The target is a PDZ domain-containing protein from Oceanobacillus.

Target sequence: MGIVHSSAKGNIGTEVLQVKESSTADTAEIKPNDIILEMDGDKITGYEAFELTLNKRAVHSYVHLIILRKNKRISVNCMVDNYPETY

Starting nanobody, numbered sequentially along the chain rather than by an antibody scheme: QVQLQESGGGLVQPGGSLRLSCAASGRTFSISLMGWFRQAPGKGREFVASISSSGSYTDYTDSVKGRFTISRDNAKNTMYLQMNNLKPEDTATYYCARILELDLDDYSVKDAHWGQGTQVTVSS

Predicted complex (target, then binder):
Amino acid sequence: MGIVHSSAKGNIGTEVLQVKESSTADTAEIKPNDIILEMDGDKITGYEAFELTLNKRAVHSYVHLIILRKNKRISVNCMVDNYPETY
Amino acid sequence: QVQLQESGGGLVQPGGSLRLSCAASGRTFSISLMGWFRQAPGKGREFVASISSSGSYTDYTDSVKGRFTISRDNAKNTMYLQMNNLKPEDTATYYCARILELDLDDYSVKDAHWGQGTQVTVSS
């Protein structure tokens, strides 16, 4: 997916810190300071929950995300790429 | 480029049912967040329903909840809106859309591609 992220405050989501240029996250217009709250209906409590949930998905499949951006909830699809999420 | 073709609109009596279809060209349908919006005469376009690429997430505006069902068949590149118990206030032009990002608070869209629209008229 091509993001650097860390657990958000209160174990409510994982905060996007950086988005790799031309990544699948960049194509979906995910931005720094977005907080990822849900993936395919599964709540994301932080860094590890995101990585565990993402790791269950097939490469080149799509996941549905609910993100928090500037206090607004945004629905977006994003592709799982062939690269393991490493930071 | 996505091309969207809506069908299934028409005239129906109150309490009746219609099923709208939105056929998309190419392979981009299966990867897209999709939605239905409608526009009544003299009003702005309003959100009706959305569905994630897998179909695992759906959302509906309150006035259609329990009456309308959004679905998709990615093998056929087609999205559907099953409309039951239709009411005169459902009268509108219905648009399908491929959506990059959907705001869940005010239903504004980012980078949407729209179909041409299909008319639904509910009158006795």

All structures and binding effects described here were computed, and none was measured.

The first variant made the edits L33R/D103E/K110M to the starting nanobody. L33 in CDR1 had rested against the target's S75, while in CDR3, D103 and K110 had formed salt bridges with the target's K72 and E29. The binder bearing these edits was predicted to stick far worse than the parent. It could not be placed reliably on the target. Crowding a charge against S75 or giving up the E29 salt bridge could have been responsible, but the edits were not tested separately.

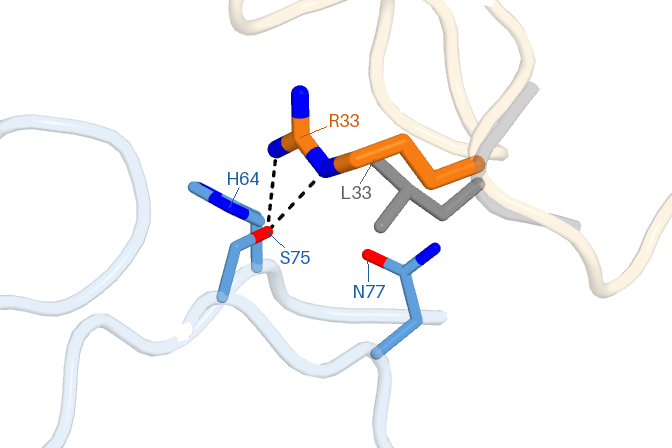
L33R near the target's H64, S75 and N77, with the old side chain in gray, the new one in orange and target residues in blue. Throughout, dashed lines are the polar contacts of just the one model drawn; the text goes by what most predictions agree on, which may be fewer bonds.

S56V/Y57H changed CDR2, where S56 had grazed the target's D40 and Y57 had lain against its H64 and I66. The pair of edits severely compromised predicted affinity, leaving no dependable bound structure. The smaller, more polar histidine may have covered that patch less well than tyrosine, although the valine could also have contributed.

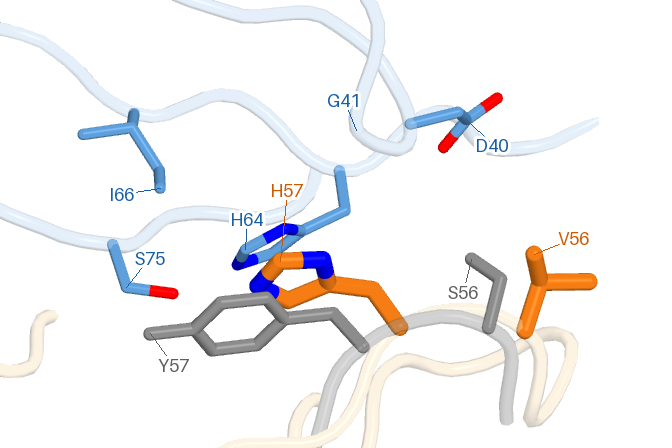
S56V/Y57H with the target's D40, G41, H64, I66 and S75.

E101R reversed a charge in CDR3, where the glutamate had formed a salt bridge with the target's R69 and leaned on its I74 and V76. In the presence of E101R, modelled binding appeared greatly diminished. No clear binding mode emerged, probably because an attraction to R69 had been replaced by repulsion between arginines.

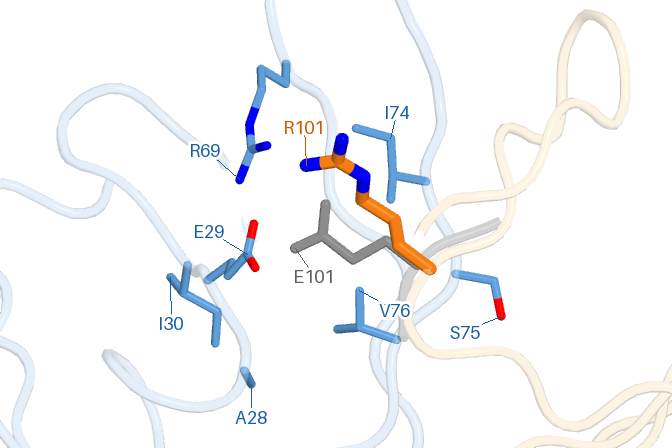
E101R among the target's A28, E29, I30, R69, I74, S75 and V76.

L104I altered a CDR3 residue that had touched the target's I66, R73 and S75 and shared a backbone hydrogen bond with R73. This variant was predicted to stick better than the parent, and took its place. The isoleucine kept all of those contacts. Elsewhere, the binder's S53 gained a backbone hydrogen bond to the target's N77, and D105 gained a salt bridge with the target's R73, while D103 lost its bridge to the target's K72. Side chains branched at the beta carbon favor an extended backbone, which may have suited a residue paired with a target strand.

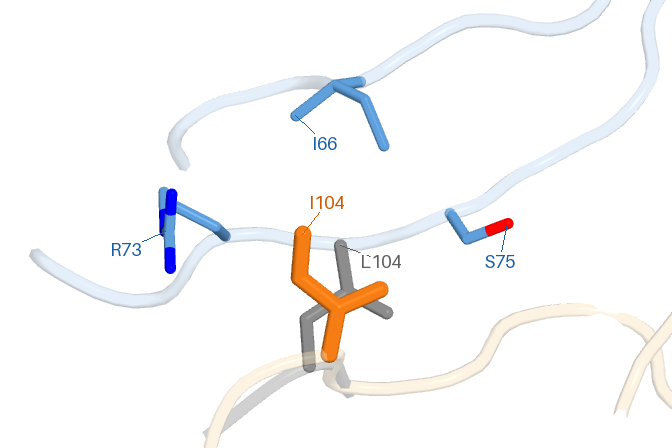
L104I beside the target's I66, R73 and S75.

Y57R, made on the new parent, replaced the CDR2 tyrosine that lay against the target's H64. The edit sharply reduced computed affinity, and the binder no longer settled into a well-defined position. In this background, a flexible, charged side chain was apparently a poor substitute for the aromatic ring.

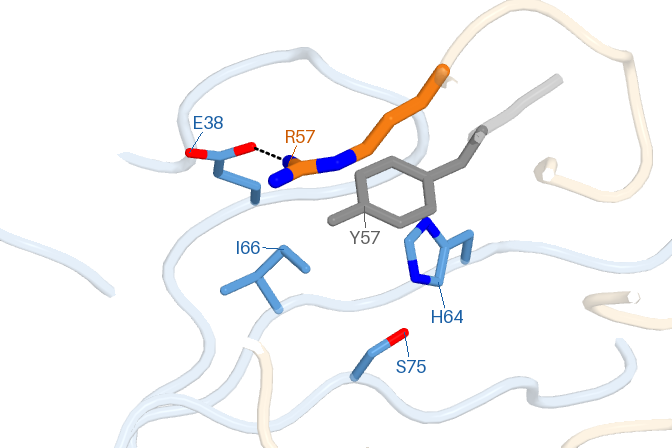
Y57R with the target's E38, H64, I66 and S75.

D103T/D111E changed two CDR3 aspartates. D103 had only brushed the target's K72, R73 and I74, and D111 had sat near the like charge of the target's E29. With both edits present, predicted binding appeared much weaker. T103 rested on K72, E111 made no lasting contact, and the binder's I104 came away from the target's S75. Removing an acid near the target's basic K72 and R73 may have hurt, but these small contact changes did not explain so large a drop.

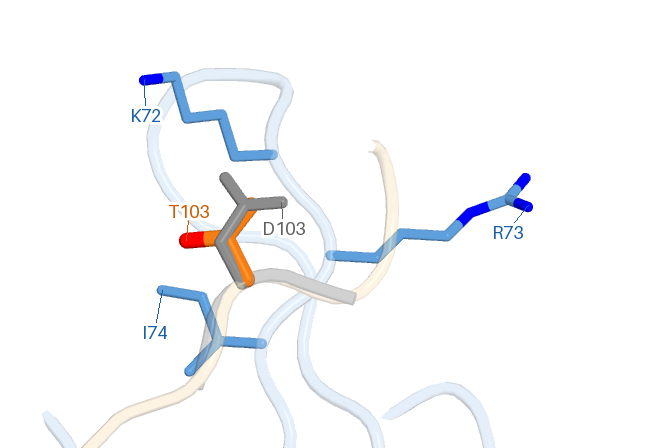
D103T alongside the target's K72, R73 and I74.

Y57R/E101Q/D111G combined the CDR2 arginine with the removal of two CDR3 acids. Y57 had touched the target's H64, E101 had bridged to its R69 while contacting I74 and V76, and D111 had been close to its E29. The binder bearing all three was expected to stick better than the parent, and was carried forward.

R57 still lay against H64. Q101 kept the I74 and V76 contacts and hydrogen-bonded both to R69 and to the target backbone at A28 and E29, while G111 had no persistent contact. The binder's S53 lost its bond to the target's N77, and I104 moved off the target's I66 and S75. An amide can donate hydrogen bonds as well as accept them, so glutamine plausibly fitted this site more fully than glutamate, and losing D111 may have eased repulsion from E29. No edit could be credited individually, but Y57R had fared badly alone, so its effect seemed to depend on its companions.

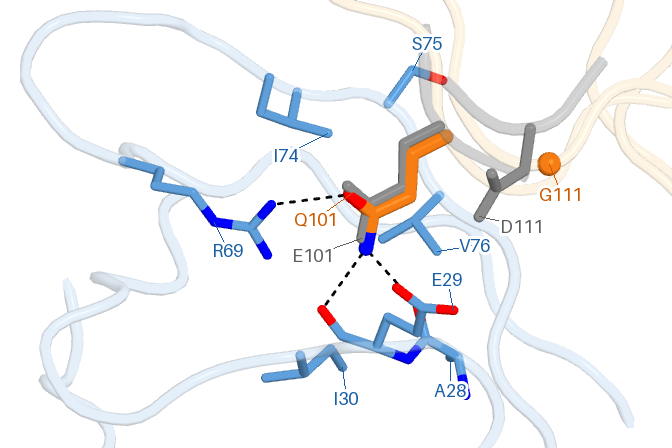
E101Q/D111G with the target's A28, E29, I30, R69, I74, S75 and V76.

I31Y enlarged the CDR1 residue that sat against the target's Y62. The edit left predicted affinity about the same, and the parent was retained. The tyrosine touched Y62 as the isoleucine had, suggesting that this spot accepted either an aliphatic or an aromatic partner and gained little from extra size.

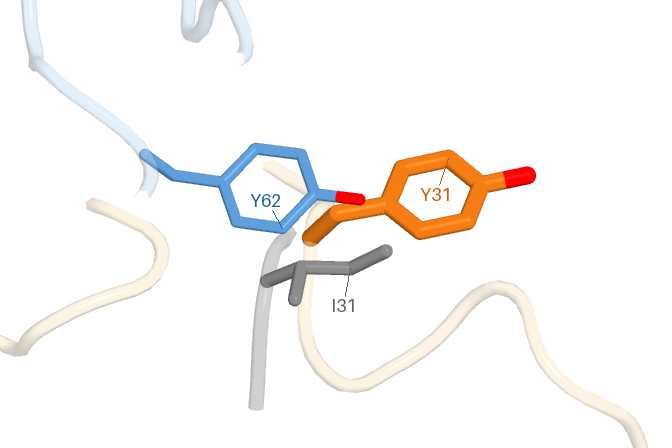
I31Y next to the target's Y62.

L100N put a polar side chain in place of the CDR3 leucine that covered the target's A28 and E29, where a helix gives way to a loop. In its presence, computed binding appeared greatly diminished. The asparagine made only glancing contact with the target's E29, S75 and V76, and a new contact between the binder's R57 and the target's I66 did not compensate. The leucine had probably supplied nonpolar burial that a shorter amide could not.

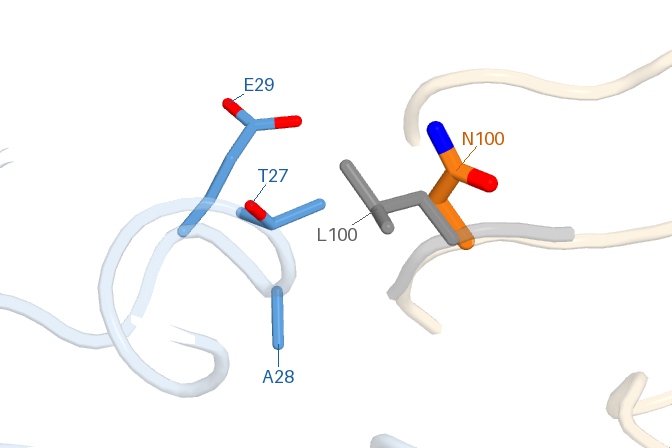
L100N near the target's T27, A28 and E29.

R57Q/I104Q introduced glutamines where R57 had touched the target's H64 and I104 had both leaned on the target's R73 and bonded to its backbone. This binder was predicted to stick worse than the parent. Q57 kept H64 and added hydrogen bonds to the target backbone at D40 and G41, while Q104 kept its backbone bond and reached the target's I66 and S75. However, the binder's D103 lost contact with the target's I74, and D105 lost both its packing against R73 and its hydrogen bond to that residue's backbone. The edited residues thus gained contacts while nearby CDR3 residues loosened, perhaps because glutamine held the strand pairing less well than isoleucine.

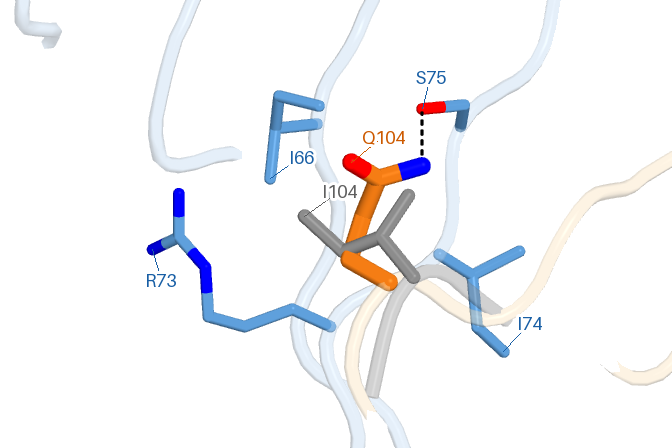
I104Q with the target's I66, R73, I74 and S75.

S32H/S52R/D105W placed a larger side chain in each CDR. S32 had been at the fringe of the target's N77, S52 had sat against its H64, and D105 had held its R73 through a salt bridge, a hydrogen bond and packing. Together the edits badly compromised modelled affinity, and no trustworthy complex was obtained. Crowding at the former serines and loss of the salt bridge were both plausible causes.

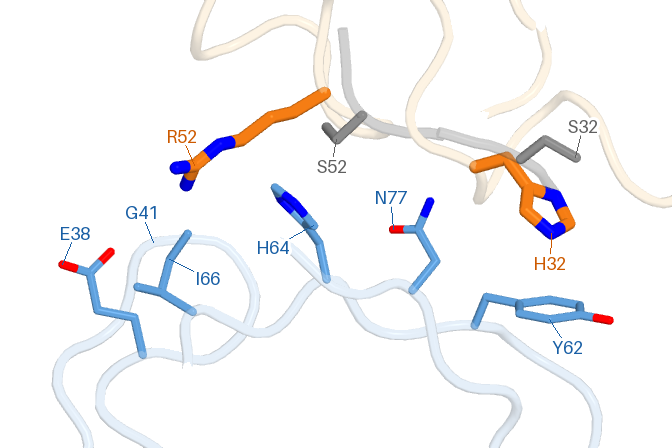
S32H/S52R with the target's E38, G41, Y62, H64, I66 and N77.

S32R/L100N/L102G changed the serine near the target's N77, the leucine over its A28 and E29, and a second CDR3 leucine whose backbone bonded to that of the target's S75. With these edits, predicted binding appeared far weaker, and the binder's placement was uncertain. L100N had already been costly alone and may have been enough. A glycine at 102 could also have made the paired segment too flexible.

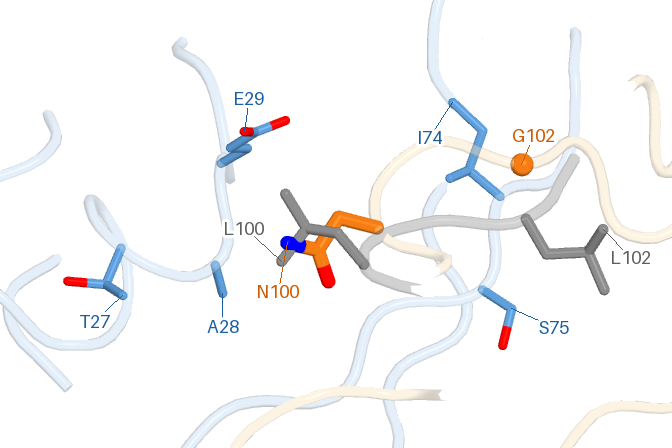
L100N/L102G near the target's T27, A28, E29, I74 and S75.

S32G/I104V trimmed two side chains. S32 had made only faint contact with the target's N77, and I104 had been paired with its R73. The resulting binder was predicted to stick better than the parent, and replaced it. G32 formed a backbone hydrogen bond to N77, and V104 kept the R73 contacts while also touching the target's S75. The binder's D105 gave up its packing and hydrogen bond with R73 but kept the salt bridge. Glycine may have let CDR1 approach the strand more closely, and valine preserved beta branching with less bulk, though the share of each edit was unresolved.

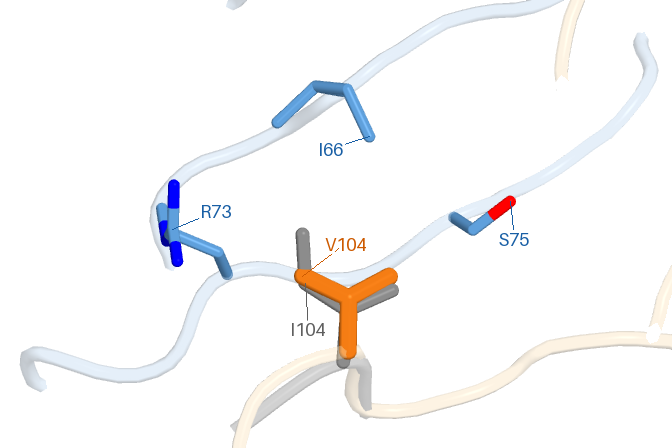
I104V beside the target's I66, R73 and S75.

Q101Y replaced the glutamine that hydrogen-bonded to the target's A28, E29 and R69 and rested on its I74 and V76. The edit cut computed affinity steeply, and no convincing bound arrangement remained. A rigid ring was probably too large for the site and unable to reproduce the amide's hydrogen bonds.

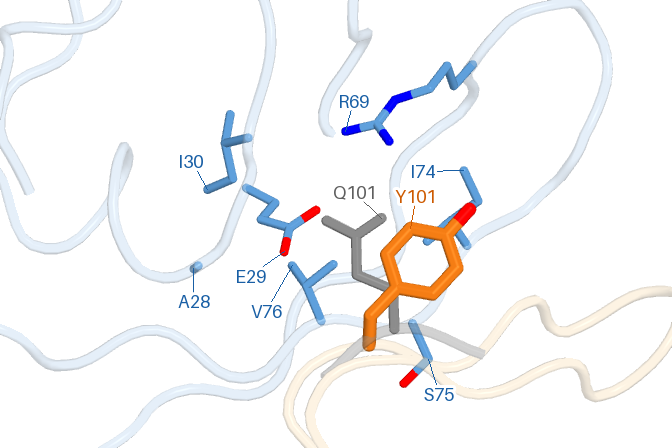
Q101Y among the target's A28, E29, I30, R69, I74, S75 and V76.

S30K/S52L changed a CDR1 serine that skimmed the target's Y62 and the CDR2 serine against its H64. In the presence of these edits, modelled binding appeared much diminished. K30 stayed peripheral and L52 still touched H64, but the binder's G32 lost its hydrogen bond to the target's N77. The bulkier leucine may have pushed CDR1 off the strand, although an effect of the lysine could not be excluded.

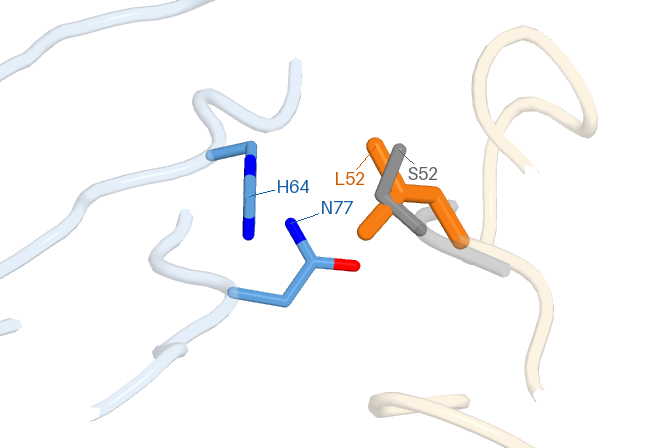
S52L near the target's H64 and N77.

L102F put an aromatic ring on the CDR3 residue that paired with the backbone of the target's S75. The binder bearing it was expected to stick far worse than the parent. F102 kept the backbone bond and pressed against S75, while the binder's V104 lost its own contact there. The ring may have displaced the valine and disturbed the fit of the loop.

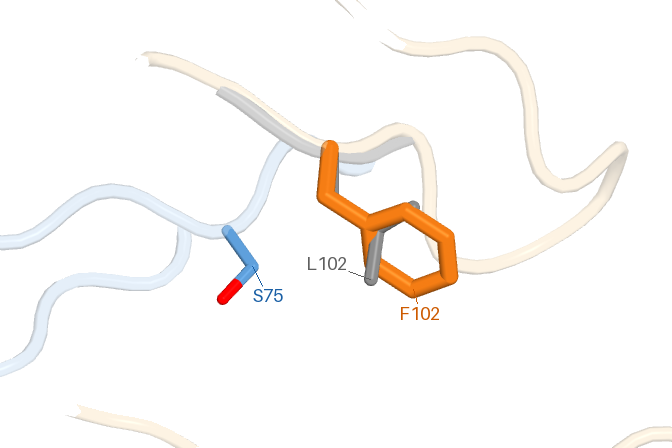
L102F beside the target's S75.

L102I exchanged the same leucine, with its backbone bond to the target's S75, for an isomer. This edit also lowered predicted affinity, though less severely than phenylalanine. The bond remained, and the contacts offered no explanation. Leucine's particular shape may have mattered to the loop, since the exchange that had helped at 104 did not help here.

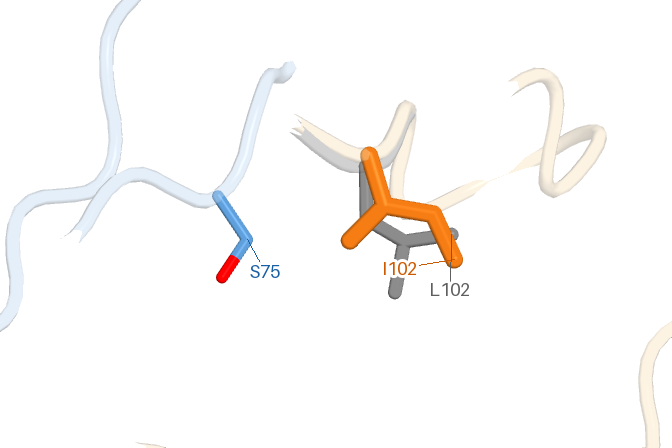
L102I beside the target's S75.

L33Q/Q101D changed the CDR1 leucine against the target's S75 and the CDR3 glutamine bonded to its A28, E29 and R69. With both in place, computed binding appeared greatly diminished, and the complex could not be modelled with confidence. Aspartate is shorter than glutamine and cannot donate hydrogen bonds to backbone carbonyls, while glutamine at 33 removed a nonpolar surface. Either could have caused the loss.

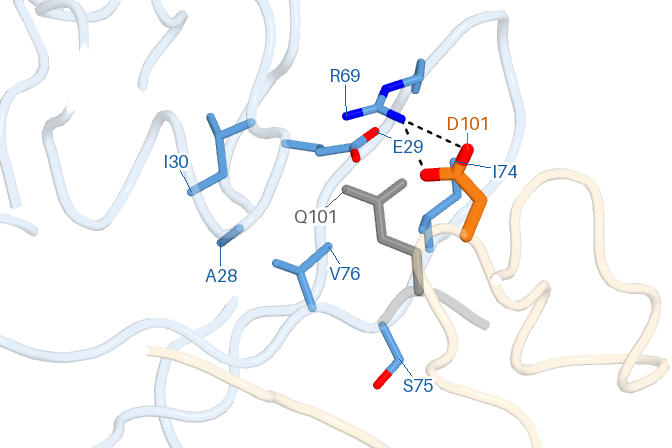
Q101D among the target's A28, E29, I30, R69, I74, S75 and V76.

The best design overall carried S32G/Y57R/E101Q/L104V/D111G. It was predicted to bind far better than the starting nanobody, with a confidently modelled interface.

Final sequence: QVQLQESGGGLVQPGGSLRLSCAASGRTFSIGLMGWFRQAPGKGREFVASISSSGSRTDYTDSVKGRFTISRDNAKNTMYLQMNNLKPEDTATYYCARILQLDVDDYSVKGAHWGQGTQVTVSS

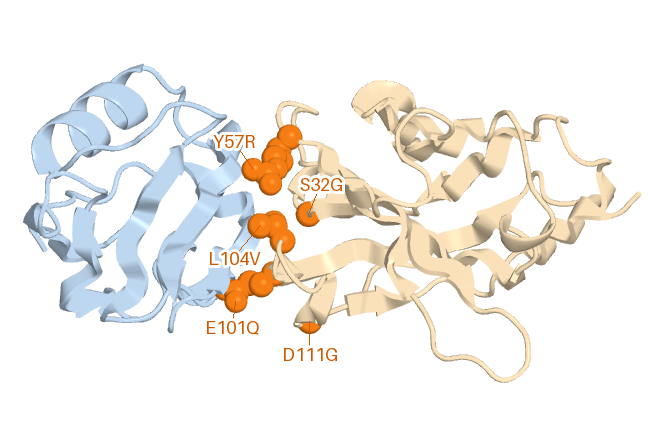
The whole final complex, with the target in pale blue, the binder in pale orange and the side chains that differ from the start as orange spheres.

The predictions favored a binder built along the target strand from K72 to N77, with backbone hydrogen bonds from binder residues 104, 102 and 32 to the target's R73, S75 and N77. They favored a beta-branched nonpolar side chain at 104 and leucine at 102, and the best design had glycine at 32. Beside the strand, they favored leucine at 100 over the target's A28 and E29, and glutamine at 101 linking that backbone to the target's R69. The binder's D105 and K110 kept salt bridges to the target's R73 and E29, and 111 no longer set an acid near E29.

Binder position 31 accepted isoleucine or tyrosine against the target's Y62, while arginine at 57, against the target's H64, was favored only together with E101Q/D111G. The clearest things to avoid were arginine or tyrosine at 101, asparagine at 100, and phenylalanine or isoleucine at 102. Polar replacements for L33 and bulky replacements for S52 were also disfavored, though seen only in combination with other edits.